# A nanobody against a SarA/SarZ/Rot-like helix-turn-helix protein

The target, a transcriptional regulator from Mammaliicoccus sciuri: MNLKQIKNYLDYMEKIEKEILKEFGIDLNDLKIILIISNNNNTISKVEAYKHSNLKVSAFNIHVKKLYKLGYIHKERDVVDERTLILSTNQKLVNKIEERFNLIKRL

The starting nanobody: EVQLQASGGGLVQAGGSLRLSCAASRSIANAMGLGWYRQAPGKQRELVASIIGNIVMDYPDSVKGRFAISRDNAENTVYLQMNSLKPEDTAVYYCNTEISPRRNFWGQGTQVTVSS

Here is the predicted structure of the unmutated complex.
Amino acid sequence: MNLKQIKNYLDYMEKIEKEILKEFGIDLNDLKIILIISNNNNTISKVEAYKHSNLKVSAFNIHVKKLYKLGYIHKERDVVDERTLILSTNQKLVNKIEERFNLIKRL
Amino acid sequence: EVQLQASGGGLVQAGGSLRLSCAASRSIANAMGLGWYRQAPGKQRELVASIIGNIVMDYPDSVKGRFAISRDNAENTVYLQMNSLKPEDTAVYYCNTEISPRRNFWGQGTQVTVSS
């Protein structure tokens, strides 16, 4: 992989970031959290999502709070173990985001 | 545990307009999904408009350009503006709120009748 190819990937990521902010009001870390939940059948414990995020706990919590207020994710206590917070997302939202990616795909 | 009250239906001539309202008993600001559905006699209930998070989703071709969903979080109310109404739009209209993927709440229907 050469620096020209790396520049093309960086330019593509910048397009993604700009478009998701414009259409969905989210940044790349917000998107990462949505995808972590989606990749776990739209449901994962908050602790497990945090472990996958590679974020500081304070940043992770800020993004989760934002996403919950936007209605993009839900959080609730587990029915069986009430000490556990469960995060969930809606596949229709994930599909809509994926459609936008397909429209801006250049490589 | 969210109660929804749909209103604003009635009889209207073709080409006319109606605005449906759905008042929620609780805040809808954090709801994952908000929607309007309709069911005509002898037909299956169909989605006509929805909001997921803060995103207005694509409308079915049958209502696109004529119907618009919106919400007022301060009033805990979801609206459906219906313009250029056709006799085919005659149905009972239902509102729905999705608090989470497994928790959906339905309003009672409101009748919309469009005369030719």

The site centers on the target's strand residues I73, H74, S88 and T89, with G71, Y72 and N90 in adjoining loops. Helices contribute E23, F24, Y68, K69, L70, K92, L93 and K96. Numbering is sequential along each chain, without an antibody scheme. All structures and binding effects here are computed, and it would take experiments to confirm them.

Each variant is made from, and compared with, the best design so far, called the reference. Changes are always in the binder.

## CDR1 and CDR2 at the strands and adjoining loops

We begin with M32F/N54D. M32 in CDR1 lies against target I73, H74, T89 and N90, while N54 in CDR2 grazes L70 and Y72. The predicted effect is positive, and this becomes the reference. F32 covers H74, S88, T89 and N90 and makes a backbone hydrogen bond to N90, while D54 has no lasting contact. Binder E98 and I99 lose their hydrogen bonds to N90 and H74. The rigid ring may suit this surface, though neither change is tested alone.

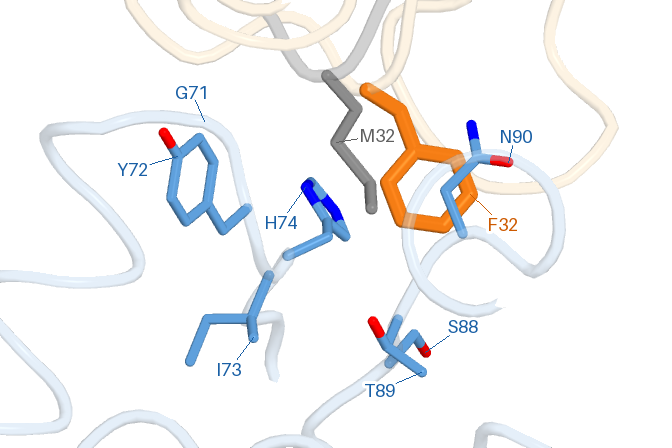
M32F beside target I73, H74, S88, T89 and N90, with the old side chain gray, the new one orange and target residues blue. These views use one predicted model apiece and draw its polar contacts as dashes; the text follows the consensus of the predictions, so the two can differ.

A29H/G53F enlarges two small residues: A29 brushes target K69, and G53 skims L70, G71 and Y72. The variant ranks far worse, with no reliable placement on the target. A ring may not fit where glycine approaches the loop, but H29 could also be responsible.

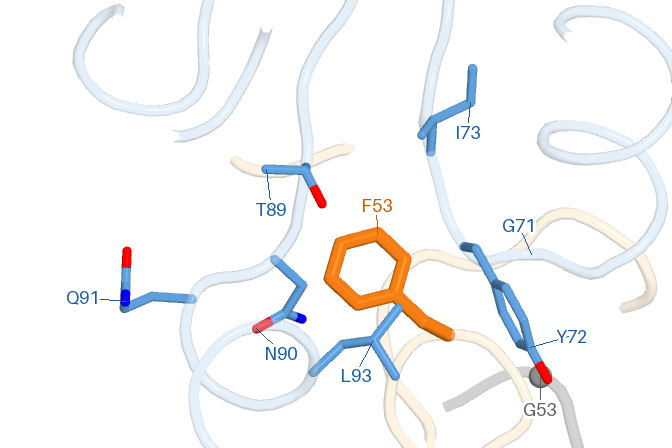
G53F overlaid on the reference pose, near target G71, Y72, I73 and N90.

In D54Y/I99N, the old D54 has no regular partner and I99 in CDR3 just reaches target H74. The modelled interaction gets weaker. Y54 gains contact with L70 and N99 stays marginal, but binder F32 loses its hydrogen bond to N90, which may outweigh the gain.

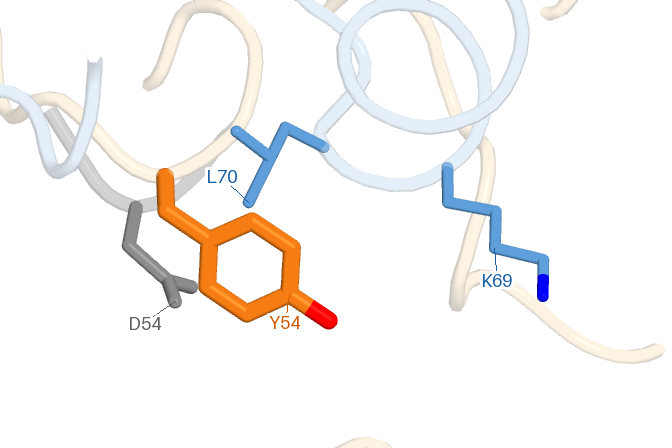
D54Y beside target K69 and L70.

N30W/G53N replaces N30, which rests on target Y68, and G53, at the edge of L70, G71 and Y72. This is computed to be highly unfavorable, and the binding geometry becomes uncertain. Both replacements of G53 have now fared badly, consistent with a need for glycine's small size or flexibility, although the bulky W30 is another suspect.

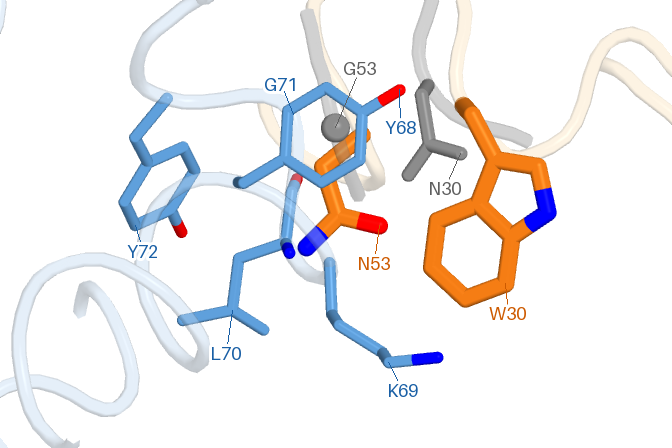
G53N and N30W with target Y68 through Y72.

F32H/I52Y alters F32, over target H74, S88, T89 and N90, and I52, against N90, K92 and L93. The predicted effect is strongly negative. No dependable complex emerges, perhaps because both changes put polar groups where hydrophobic side chains were covered.

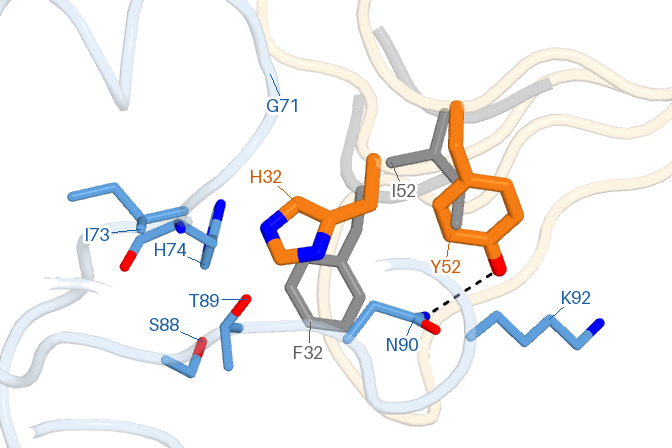
F32H and I52Y among target H74, S88, T89, N90 and K92.

F32L/I55V trims the same phenylalanine along with I55, which sits against target F24 and Y72. The ranking is essentially unchanged, so the reference stays. L32 meets I73, H74, S88 and T89 and keeps the backbone bond to N90, while V55 holds F24 and Y72 and adds L93. Smaller hydrophobic residues seem able to do much the same job.

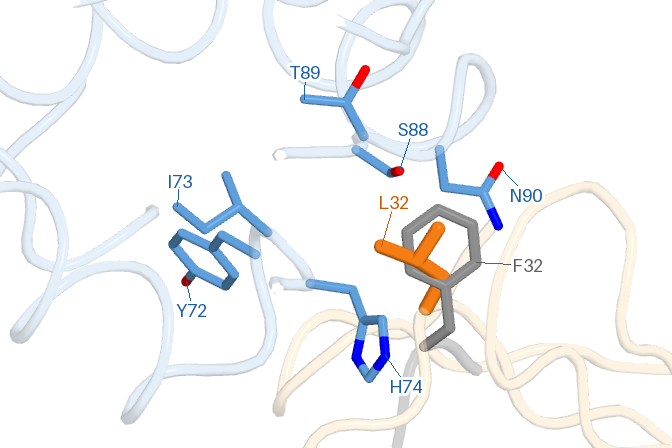
F32L against target I73, H74, S88, T89 and N90.

## The F24 patch and the rim of the site

A29L/I55F adds bulk at A29, next to target K69, and at I55, on F24 and Y72. The modelled interaction gets much weaker, with no trustworthy pose to inspect. An aromatic ring looks a natural match for that patch, but either larger side chain may be too much for the available space.

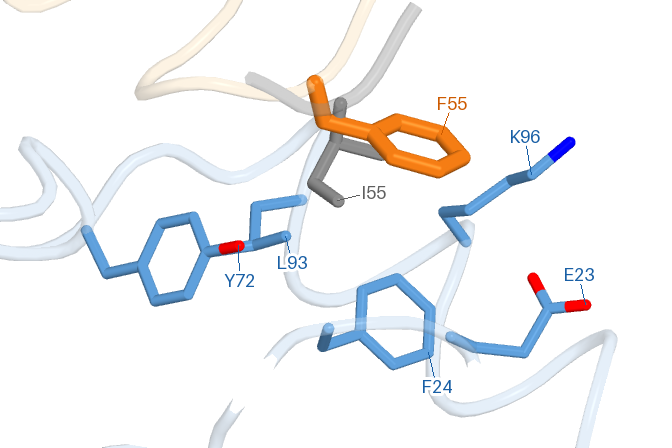
I55F near target E23, F24, Y72, L93 and K96.

N30I/E98L makes two polar residues hydrophobic: N30, against target Y68, and E98 in CDR3, lightly touching N90. It ranks far worse and cannot be placed with confidence. These positions may prefer polar groups, though no contacts are available to test that idea.

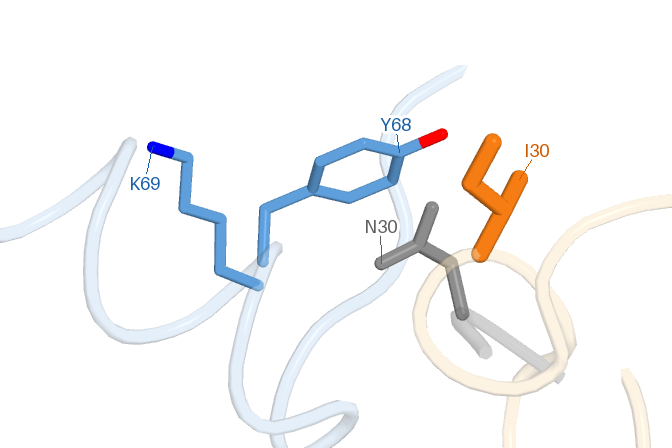
N30I beside target Y68 and K69.

With I55T/P101T, threonine replaces both I55, on target F24 and Y72, and P101, on H74. The result is computed to be very unfavorable, leaving the orientation unresolved. Losing proline could loosen CDR3, but its effect cannot be separated from that of T55.

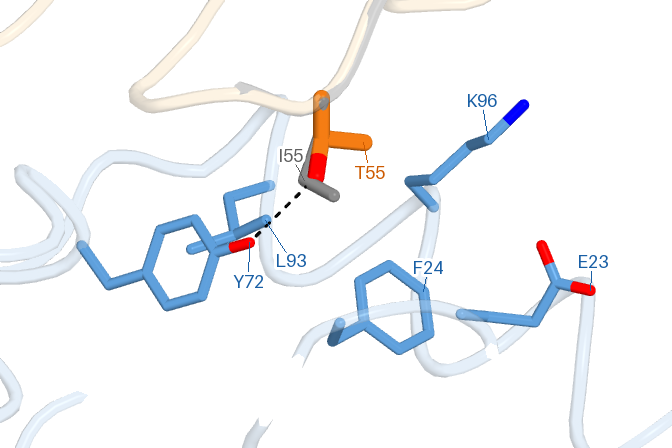
I55T facing target E23, F24, Y72, L93 and K96.

## Around the helix bearing K92 and K96

D58I/S100R changes D58, which forms a salt bridge with target K96 but lies near the like-charged E99, and S100, which contacts H74. The predicted effect is negative. I58 meets K92 instead, and R100 stays on H74. Binder V56 gains hydrophobic contacts while N30, I52 and I55 each lose a partner. Giving up the salt bridge plausibly costs more than relieving the repulsion returns.

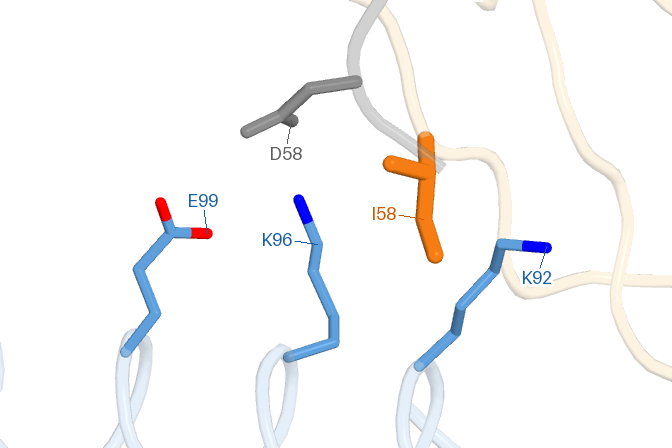
D58I with target K92, K96 and E99.

F32L/G33F changes neighbors in CDR1: F32 covers target H74, S88, T89 and N90, whereas G33 has no consistent contact. The modelled interaction gets stronger, and both changes are carried forward. F33 lies against K92, probably using the lysine's hydrocarbon stem. L32 spans I73, H74, S88 and T89 without the N90 bond, and new hydrogen bonds join binder N30 to H74 and binder S100 to E76. Since F32L was neutral alongside I55V, F33 is the likelier contributor, though it is not isolated.

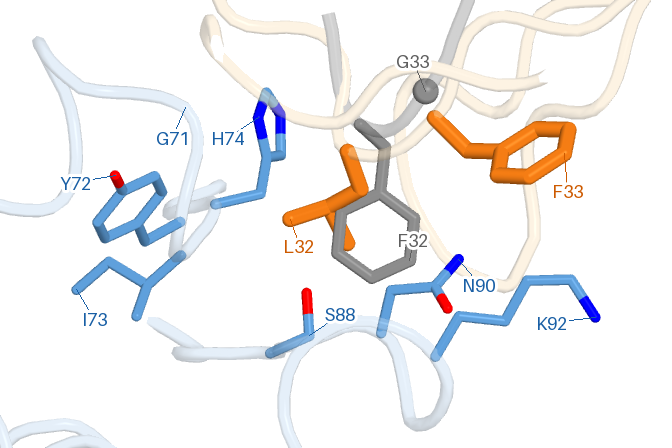
F32L and G33F with target I73, H74, S88, N90 and K92.

A31D/P101Y replaces A31, just touching target G71, and P101, now resting on S88. The variant ranks far worse, and its position on the target is uncertain. A charge next to the target loop or the loss of proline's rigidity could each account for this.

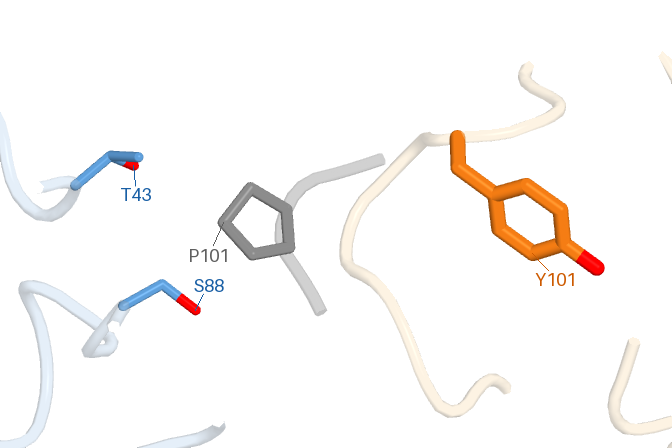
P101Y superimposed on the reference pose, with target T43 and S88.

I52T/D58S shrinks I52, against target N90, K92 and L93, and D58, the partner of K96. The predicted effect is sharply negative. T52 only skims G71, Y72 and N90, and S58 finds no stable partner. Binder L32 regains its bond to N90 and M57 reaches L93, but these apparently cannot replace the lost hydrophobic contact and salt bridge.

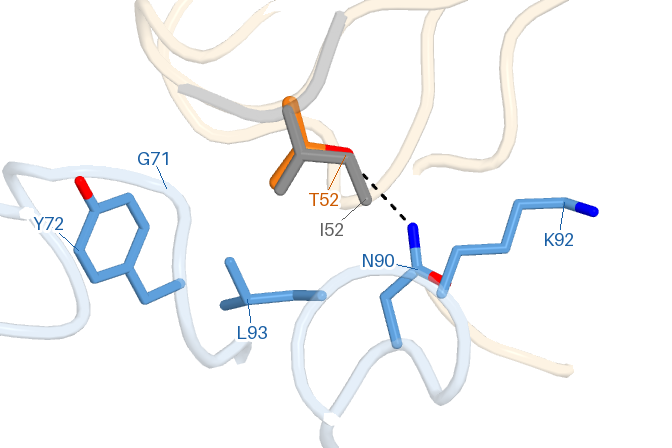
I52T near target G71, Y72, N90, K92 and L93.

L32T/I52Y changes L32, across the target strands, and I52, on N90, K92 and L93. The modelled interaction is far weaker, with no settled arrangement. Tyrosine may be too large at 52, but both of its appearances coincide with a more polar residue at 32.

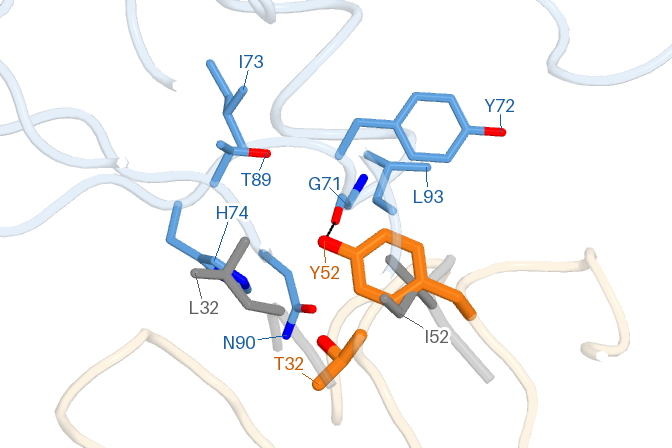
I52Y and L32T among target Y72, I73, H74, T89, N90 and L93.

I52S/D58F returns to the isoleucine against target N90, K92 and L93 and the aspartate paired with K96. It is computed to be strongly unfavorable and yields no credible pose. Serine offers little hydrophobic surface and phenylalanine cannot form a salt bridge, so both grips on this helix are probably compromised.

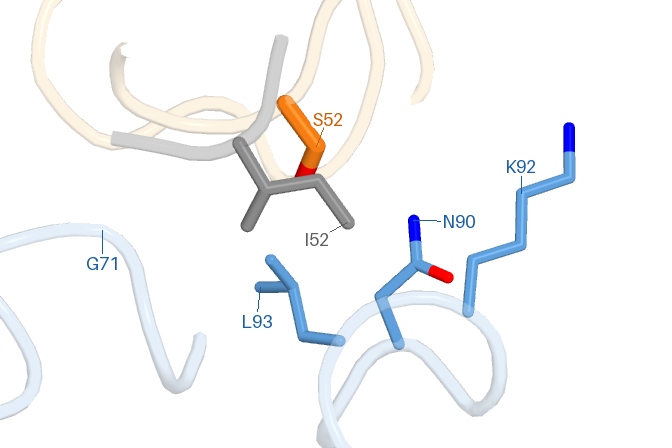
I52S beside target G71, N90, K92 and L93.

## CDR1 across the strands, with CDR2 and CDR3 alongside

L32I/F33T alters L32, on target I73, H74, S88 and T89, and F33, on K92. This ranks far worse, without a well-defined complex. Both new residues branch close to the backbone, which may fit poorly here, and threonine offers K92 much less surface than a ring.

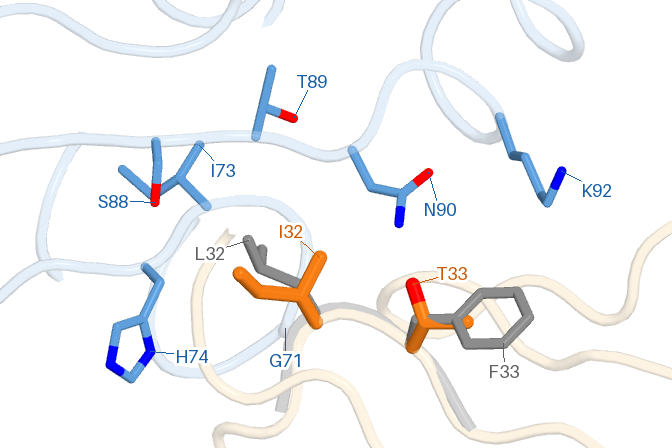
L32I and F33T laid over the reference pose, with target I73, H74, S88, T89 and K92.

L32F/I55S changes that same leucine on the strands together with I55, on target F24 and Y72. The predicted effect is positive, making this the reference. The pose shifts: F32 covers G71, I73, H74, T89 and N90, with the backbone bond to N90 restored, while S55 has no persistent contact. Binder D54 now touches L70 and makes a backbone-to-backbone hydrogen bond with it, and I52 trades N90 for K96. Binder N30 loses its bond to H74, and M57 leaves K92. The gain probably reflects this new seating as a whole.

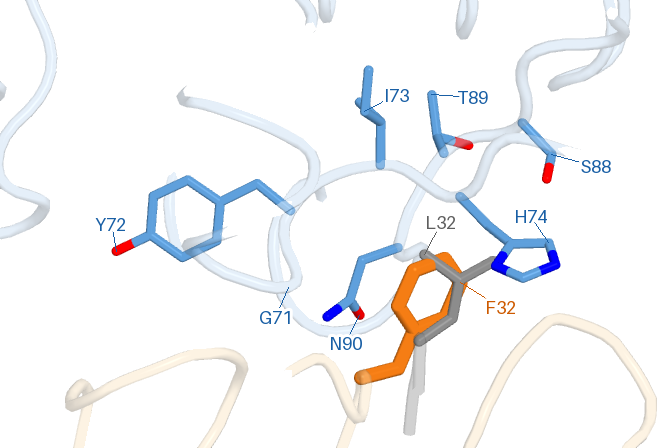
L32F against target G71, I73, H74, T89 and N90.

I99L/S100G involves I99, now without a regular partner, and S100, against target H74. The predicted effect is about neutral, and the reference is kept. Both new residues only brush H74, suggesting that the serine contact contributes little.

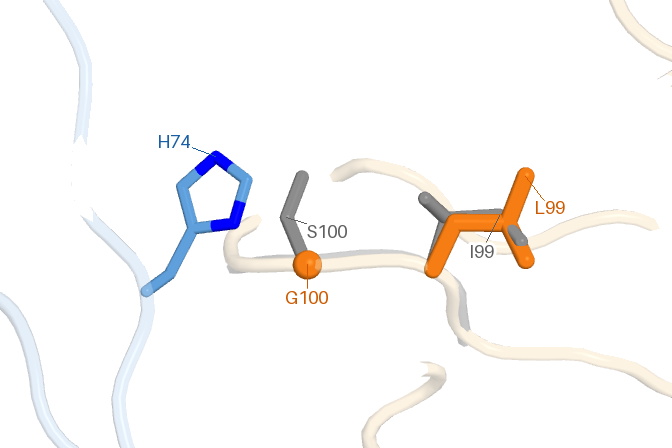
S100G and I99L beside target H74.

M57I/I99L swaps two hydrophobic residues, neither in steady contact with the target. The variant ranks about level and is not adopted. Neither replacement engages the target, which likely explains the indifference.

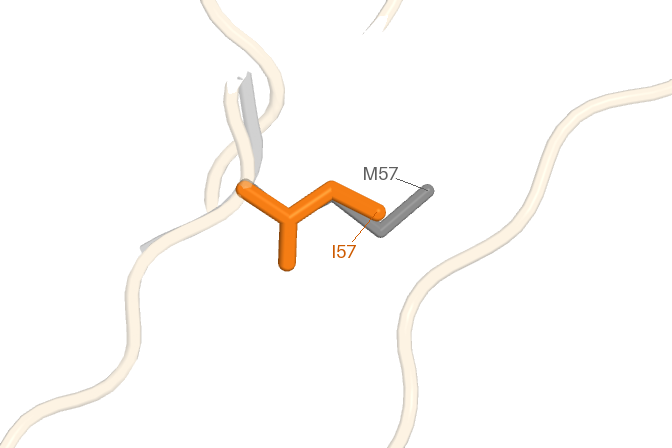
M57I, with no target residue close enough to be drawn.

## The overall interface

The best design is the L32F/I55S variant, which differs from the start by M32F/G33F/N54D/I55S. It ranks far better than the starting nanobody, and its interface is predicted with confidence.

Its sequence: EVQLQASGGGLVQAGGSLRLSCAASRSIANAFFLGWYRQAPGKQRELVASIIGDSVMDYPDSVKGRFAISRDNAENTVYLQMNSLKPEDTAVYYCNTEISPRRNFWGQGTQVTVSS

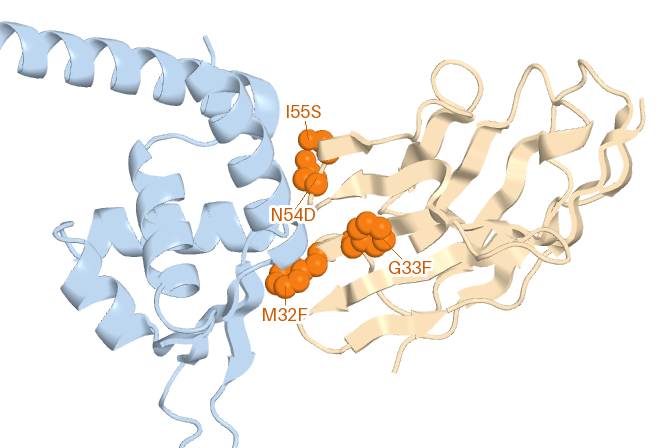
The whole complex, with the target pale blue, the binder pale orange and side chains that differ from the start as orange spheres.

Because changes always come in pairs, preferences at single positions remain inferences. The predictions favor a hydrophobic center: phenylalanine or leucine at binder 32 across the target strands, phenylalanine at 33 against K92, and isoleucine at 52 against K92, L93 and K96. Acidic binder residues complement those lysines, D58 pairing with K96 and E98 with K92. Backbone hydrogen bonds from binder 32 to N90 and binder 54 to L70 help locate the loops, while binder N30 meets Y68 and K69, V56 meets F24, and P101 meets H74.

There is apparent latitude at binder 57, 99 and 100, and 55 can be as small as serine when the pose adjusts. The predictions argue against polar residues at 32 or 52, removing the charge at 58, enlarging the residues at 29, 31 or 53, making 30 hydrophobic, and replacing P101.